The target is a DUF1232 domain-containing protein from Caulobacter.

Target sequence: MPDVGERIFRRFARLFGAMCFIYAAVCAAQKTLHDLSPDRFPDAGGLDKFLIFLALGYCLTLLARIDEKLDRLKVDRQG

Starting minibinder: MSEEEVLKEILDDEEVVLLLSILDILDKIVEYKAKENGGNDEAIIFAKIMVKILKVYIRRKIIETIKEYLKEKKKKKKKKN

The predicted pose of the binder on its target:
């Protein structure tokens, strides 16, 4: 049963999702600093990037869950 | 069970529908933002590529799951005959 490669793939998806969430947090902080002190922290488009990478991180999390569900759907059990 | 019936079962899953919907919306958003920035924002370009990769991957995974499920059902019917 070759499910080791699939577990590694799901781990990469979760890791990449976590990295997307971390980057989204950095972008949110960047936007917040701009809103509080516009002269010191120029607008870098952090709101757009926050929303995009938050959604992308969520997609990667869902993908890992769905990948497991689909693998279980195709499992053949012989009695 | 036909390919259409297996597909309907997969699409009844709320998480599957949610993922497909978000990827379609996000694809449109990152495409628009990439054009707005003149194609020189590396983070947006990366997100654009990632969305397209994820869309291809999940679509292929669904199709492969349907084919393998039906293939195993045919094997079971053949054994019983």
């Amino acid at each position: 049963m070759p499910d080791v490669g699939e577990r590694i793939f799901r781990r990469f998806a979760r890791l990449f999702g976590a990295m997307c969430f971390i980057y989204a947090a950095v972008c949110a902080a960047q936007k917040t600093l701009h809103d509080l002190s516009p002269d010191r922290f120029p607008d870098a488009g952090g709101l757009d990037k926050f929303l995009i990478f938050l959604a992308l991180g969520y997609c990667l999390t869902l993908l890992a869950r769905i990948d497991e569900k689909l693998d279980r759907l195709k499992v053949d059990r012989q009695g | 069970m036909s390919e259409e019936e297996v597909l309907k079962e997969i699409l009844d899953d709320e998480e599957v529908v949610l993922l497909l919907s978000i990827l379609d919306i996000l694809d449109k958003i990152v495409e628009y933002k990439a054009k707005e920035n003149g194609g020189n924002d590396e983070a947006i370009i990366f997100a654009k590529i990632m969305v397209k990769i994820l869309k291809v991957y999940i679509r292929r995974k669904i199709i492969e799951t349907i084919k393998e499920y039906l293939k195993e059902k045919k094997k079971k019917k053949k054994k019983k005959n």

All structures were computed, and each effect reflects how a modelled interface was rated rather than any measurement.

## Variant 1

Mutating the starting binder with E15→K, E72→D and K76→A was predicted to weaken binding. Binder E15 had formed salt bridges with target R65 and K69. Lysine kept the neighbouring packing but put a positive charge beside R65, which probably outweighed the new bridge from binder D72 to target R77.

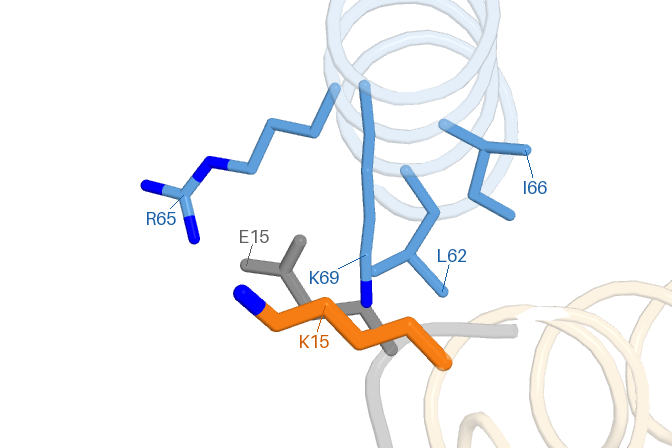
E15→K beside target L62, R65, I66 and K69, with the old side chain gray, the new one orange and target residues blue. Only one of the repeated predictions is pictured each time, with dashes for its possible hydrogen bonds; only those that persist from model to model count as bonds in the text.

## Variant 2

Predicted binding was sharply reduced by D13→N, L18→M, L26→K and A47→T. The binder could not be placed reliably, so its new contacts are unknown. One plausible cause is L26→K, which put a charge where leucine had met the hydrophobic target residues I52, A55 and L56.

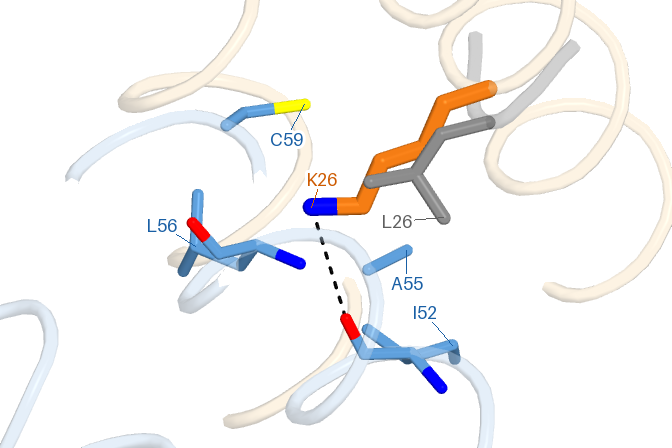
L26→K with target I52, A55, L56 and C59.

## Variant 3

Together, I29→F and Y69→V were predicted to strengthen binding, and this variant became the parent. Binder Y69 had only grazed target K74, whereas the smaller valine settled against target L73 and R77. Binder F29 met target I52, as isoleucine had. Either mutation could have supplied the gain.

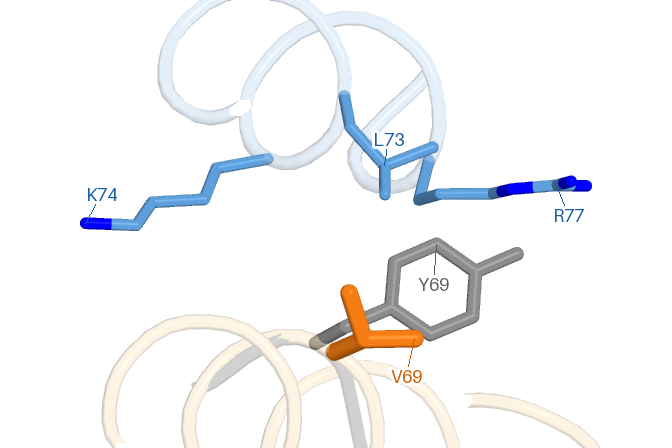
Y69→V near target L73, K74 and R77.

## Variant 4

The combination E15→R, L23→Y, K61→R and I62→L reduced predicted binding. The binder shifted, losing the bridges from position 15 to target R65 and K69 and the contact from position 23 to target C59. Binder R61 bridged target E6, D67 and D71, apparently without making up the loss.

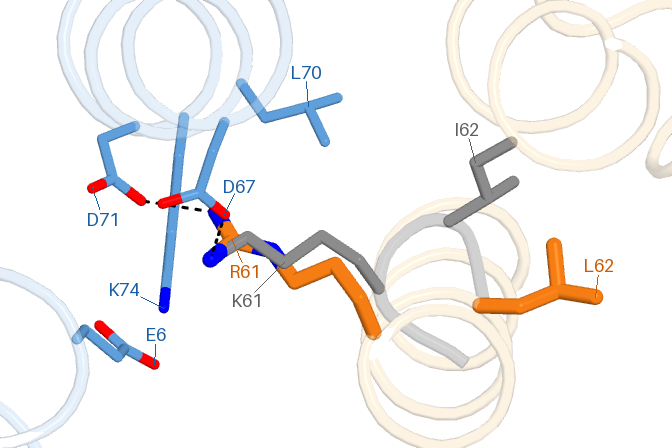
K61→R and I62→L with target E6, D67, L70, D71 and K74.

## Variant 5

With I22→G and E72→N, predicted binding was essentially unchanged, and the parent stayed. Glycine gave up most of the packing against target Y58 and C59, while binder N72 hydrogen-bonded to the backbone of target K74. Either that packing mattered little or new contacts offset it.

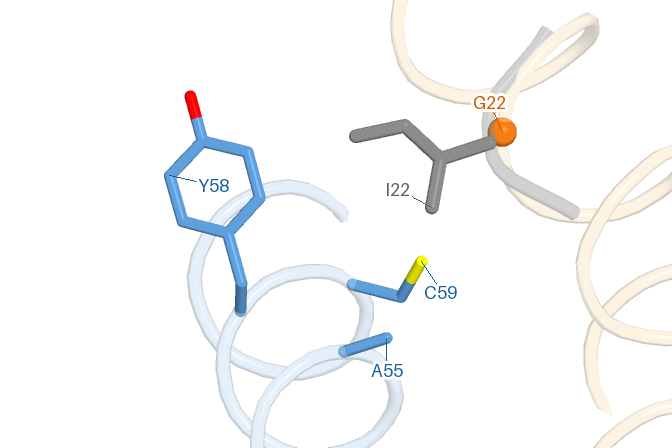
I22→G beside target A55, Y58 and C59.

## Variant 6

I22→M, K33→H and Y57→F were predicted to diminish binding. Phenylalanine still lay against target F9 and L63 but lacked the hydroxyl that had bonded to target D67. Histidine replaced a salt bridge to target D48 with a hydrogen bond. Poorer pairing with these acids may explain the decline.

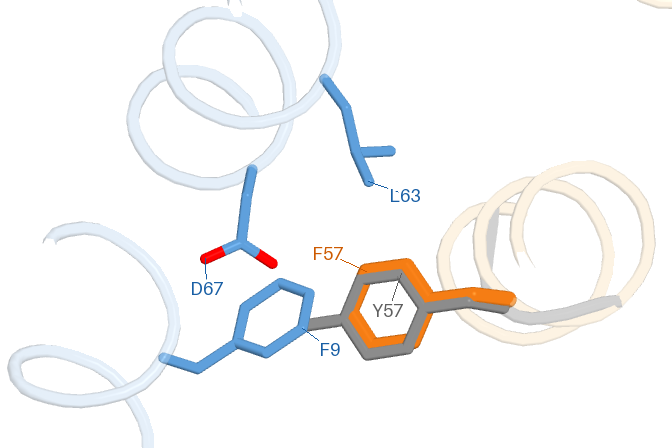
Y57→F with target F9, L63 and D67.

## Variant 7

K52→N, L54→I and E72→S left predicted binding about level and were not kept. Binder I54 reached target L63 as well as L60, while binder S72 lost its predecessor's contact with target Q78. Binder position 52 made no lasting contact in either form.

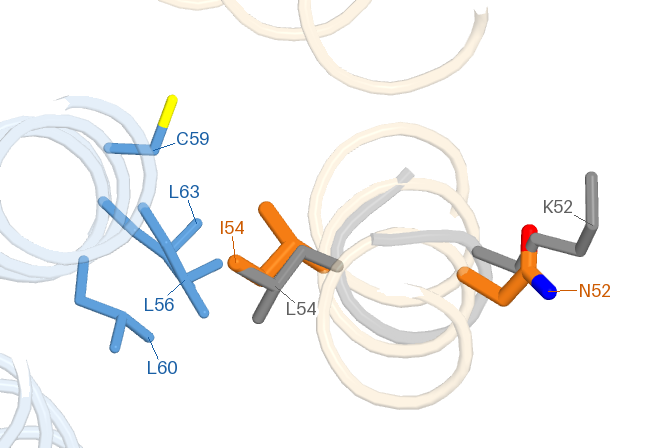
L54→I and K52→N with target L56, C59, L60 and L63.

## Variant 8

After F29→Y, E36→K and Y57→K, predicted binding was much the same, so the parent remained. Binder K57 touched target F9 but no longer L63 or D67. Compensation may have come at target D48, which gained a hydrogen bond from binder Y29 and no longer faced the like charge of binder E36.

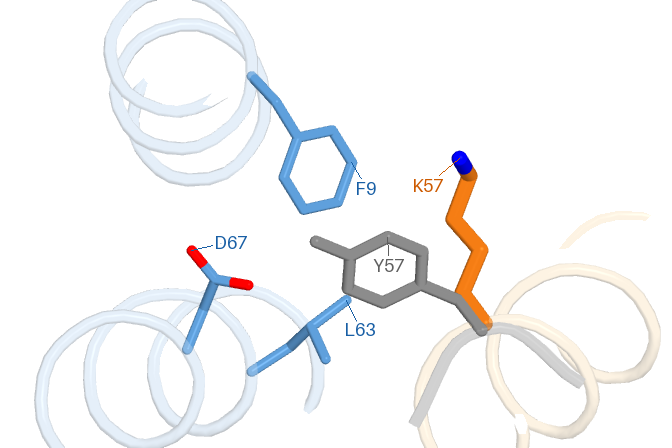
Y57→K near target F9, L63 and D67.

## Variant 9

V30→Y, E36→R and F46→Y were predicted to weaken binding. Binder V30 had rested on target I52, a contact that tyrosine failed to hold. Binder Y46 kept target F53 but lost target F16. These nonpolar patches seem a poor fit for larger, hydroxyl-bearing side chains.

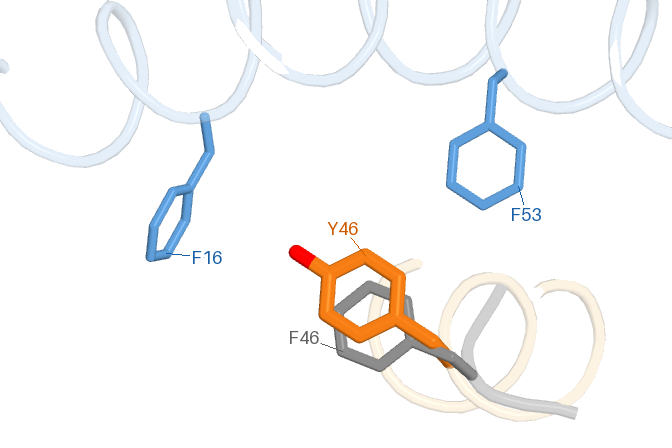
F46→Y beside target F16 and F53.

## Variant 10

Predicted binding was reduced by V16→F, L23→A and E72→D. Binder F16 found no partner beyond target I66, and the short alanine scarcely reached target C59. Binder L54 also left target L60, and binder I58 left target L63, suggesting that the size changes disturbed the hydrophobic fit.

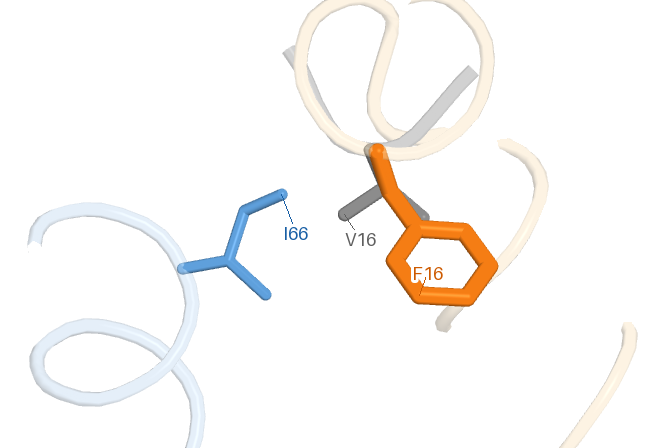
V16→F with target I66.

## Variant 11

E15→A, L23→F, D41→E and E72→S were predicted to diminish binding greatly. Alanine lost the salt bridges to target R65 and K69, along with packing against target L62. Binder F23 and E41 kept their predecessors' partners, making position 15 the likeliest cause, although it was not tested alone.

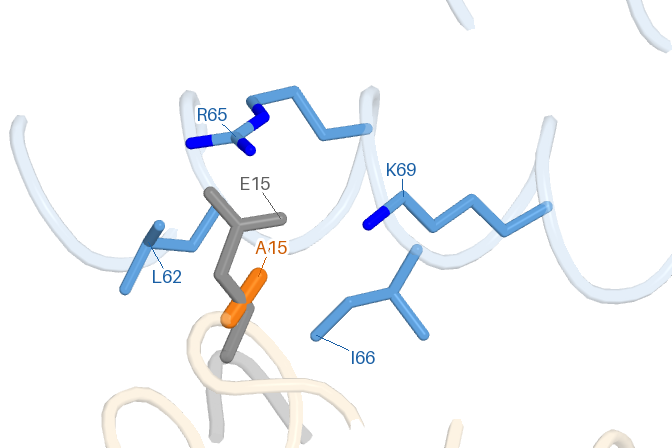
E15→A near target L62, R65, I66 and K69.

## Variant 12

Introducing L19→I, I58→T and E68→D reduced predicted binding. Binder I19 no longer reached target C59, and the smaller, polar T58 only brushed target L63. Thinner packing in the middle of the interface probably cost more than binder D68 recovered by bridging to target K74.

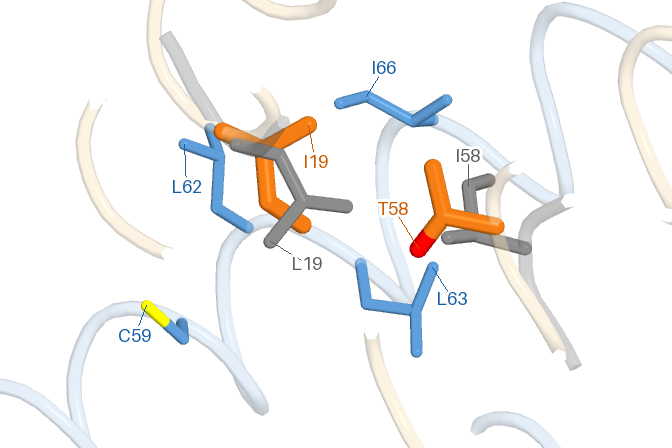
L19→I and I58→T with target C59, L62, L63 and I66.

## Variant 13

Binding was predicted to weaken with M50→I, L54→W and E68→Q. The flexible binder M50 had spanned target F16 and L56, but isoleucine reached only F16. Tryptophan touched target L56 and L63 in addition to L60, so the contacts do not clearly explain the decline.

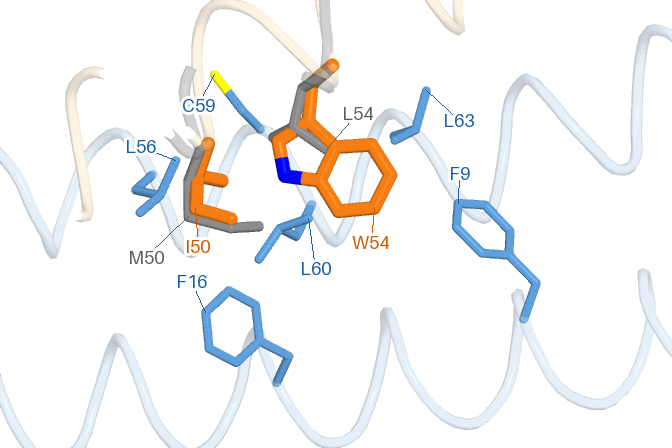
L54→W and M50→I with target F9, F16, L56, C59, L60 and L63.

## Variant 14

The pair E15→D and Y57→R left predicted binding roughly unchanged and was not carried forward. Aspartate preserved the bridges to target R65 and K69, suggesting that charge matters more than length here. Arginine bridged target E6 and D67 while still lying against target F9 and L63.

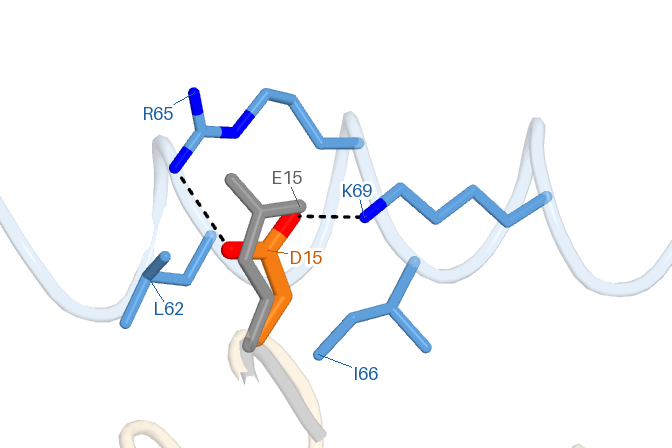
E15→D beside target L62, R65, I66 and K69.

## Variant 15

V6→F, I53→F, Y57→R and E72→S were predicted to boost binding, giving a new parent. Previously unengaged binder positions joined the interface: F6 met target L73 and R77, and binder F53 met target F9. Binder R57 again bridged target E6 and D67. Since Y57→R and E72→S had each appeared in neutral variants, the added rings are plausible contributors, though neither was isolated.

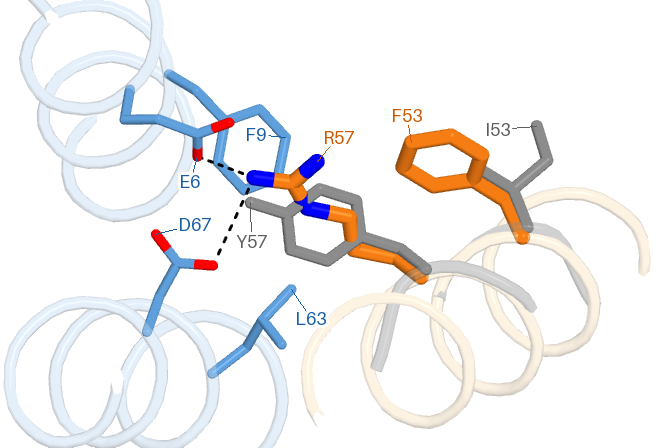
Y57→R and I53→F with target E6, F9, L63 and D67.

## Variant 16

Predicted binding was improved by I22→T, L54→I and E64→K, and all three entered the parent. Binder K64 formed a salt bridge with target E6, where glutamate had made no stable contact. Binder I54 added target L63, while T22 kept target C59 but lost Y58. Better charge matching and central packing may both have helped.

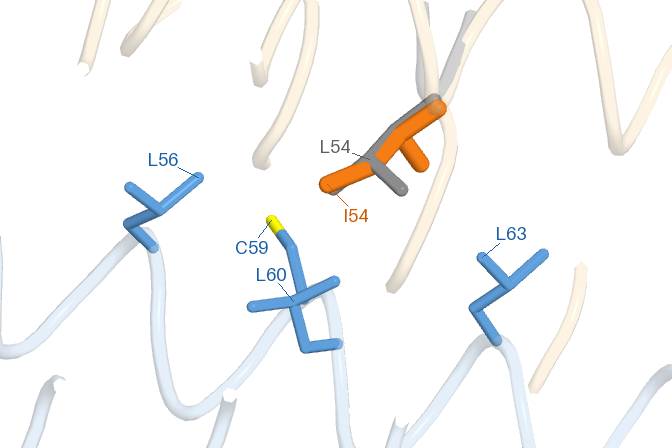
L54→I near target L56, C59, L60 and L63.

## Variant 17

F6→E, A43→Y and R57→F were predicted to weaken binding severely. Binder F57 could not bridge target E6 and D67, and binder position 6 traded its packing for a bridge to target R77. Binder A43 had nestled among target Y23, K49 and F53. Tyrosine, perhaps too large there, lost Y23 and F53, and the bridge from binder D41 to target K49 disappeared.

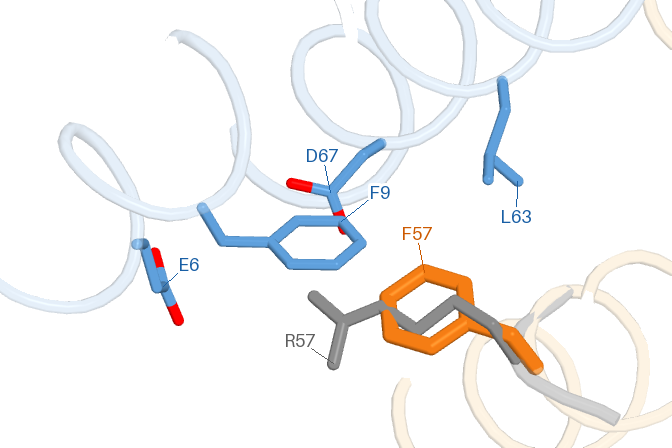
R57→F with target E6, F9, L63 and D67.

## Variant 18

With E15→F, A43→F, I58→M and K61→E, predicted binding was greatly reduced. Binder K61 had paired with target E6, D67 and D71, whereas glutamate brought a like charge into that acidic cluster. Binder F15 retained packing but lost the bridges to target R65 and K69. Mismatches at both charged patches probably drove the drop.

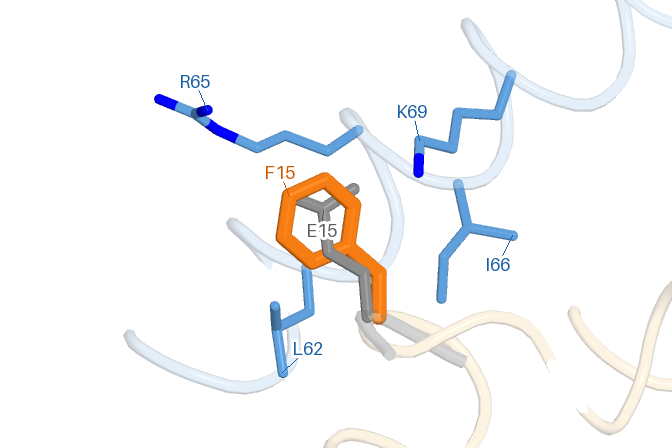
E15→F beside target L62, R65, I66 and K69.

## Variant 19

E15→H and I54→L were predicted to diminish binding. Histidine offered a hydrogen bond to target K69 in place of glutamate's salt bridges, and leucine kept target L60 but lost L63. Either loss could account for the result.

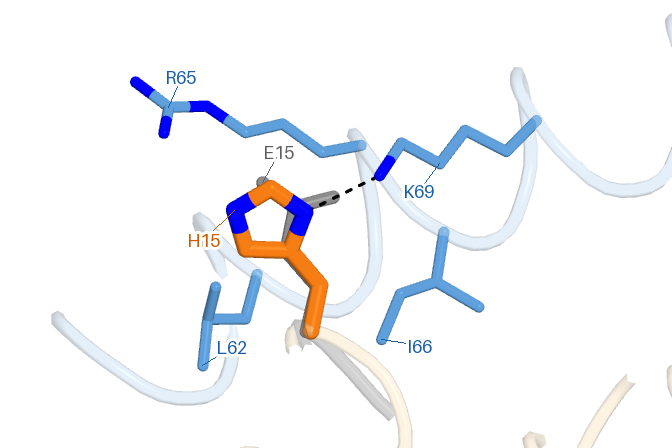
E15→H with target L62, R65, I66 and K69.

## The resulting design

Variant 16 was the best overall, with predicted binding much improved over the start. It carried V6→F, I22→T, I29→F, I53→F, L54→I, Y57→R, E64→K, Y69→V and E72→S.

Final sequence: MSEEEFLKEILDDEEVVLLLSTLDILDKFVEYKAKENGGNDEAIIFAKIMVKFIKVRIRRKIIKTIKEVLKSKKKKKKKKN

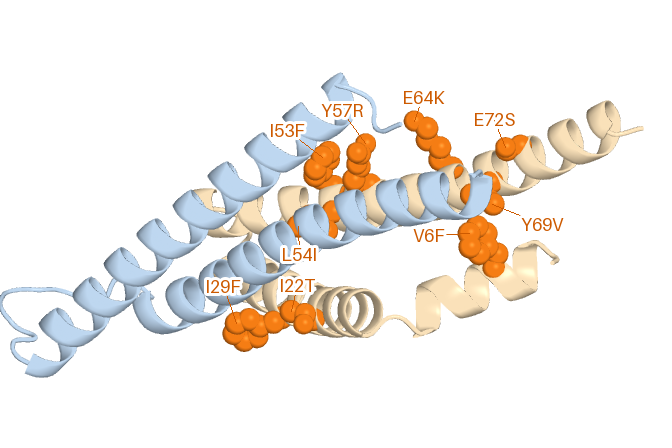
The final complex, with the target pale blue, the binder pale orange and side chains that differ from the start as orange spheres.

## What the predictions favor

The predictions favor a hydrophobic binder face along the target helix from I52 to L70. Binder L19, L23, L26, V30, F46, M50, I54 and I58 supplied much of it, with a small A43 at one end. Aromatic side chains at binder positions 6 and 53 and a valine at 69 extended the packing in improved variants, while position 22 tolerated smaller residues.

Around that face, they favor complementary charges. Binder position 15 should be acidic to meet target R65 and K69, since every variant without an acid there fared worse. Basic residues at binder 57, 61 and 64 suit the target's E6, D67 and D71 cluster, and binder K33 and D41 match target D48 and K49.

Mutations always came in groups, so the cautions are inferences. On the binder, avoid a charge at 26, an acid at 61, phenylalanine at 57, bulky rings at 23, 30 or 43, and smaller side chains at 23 or 58.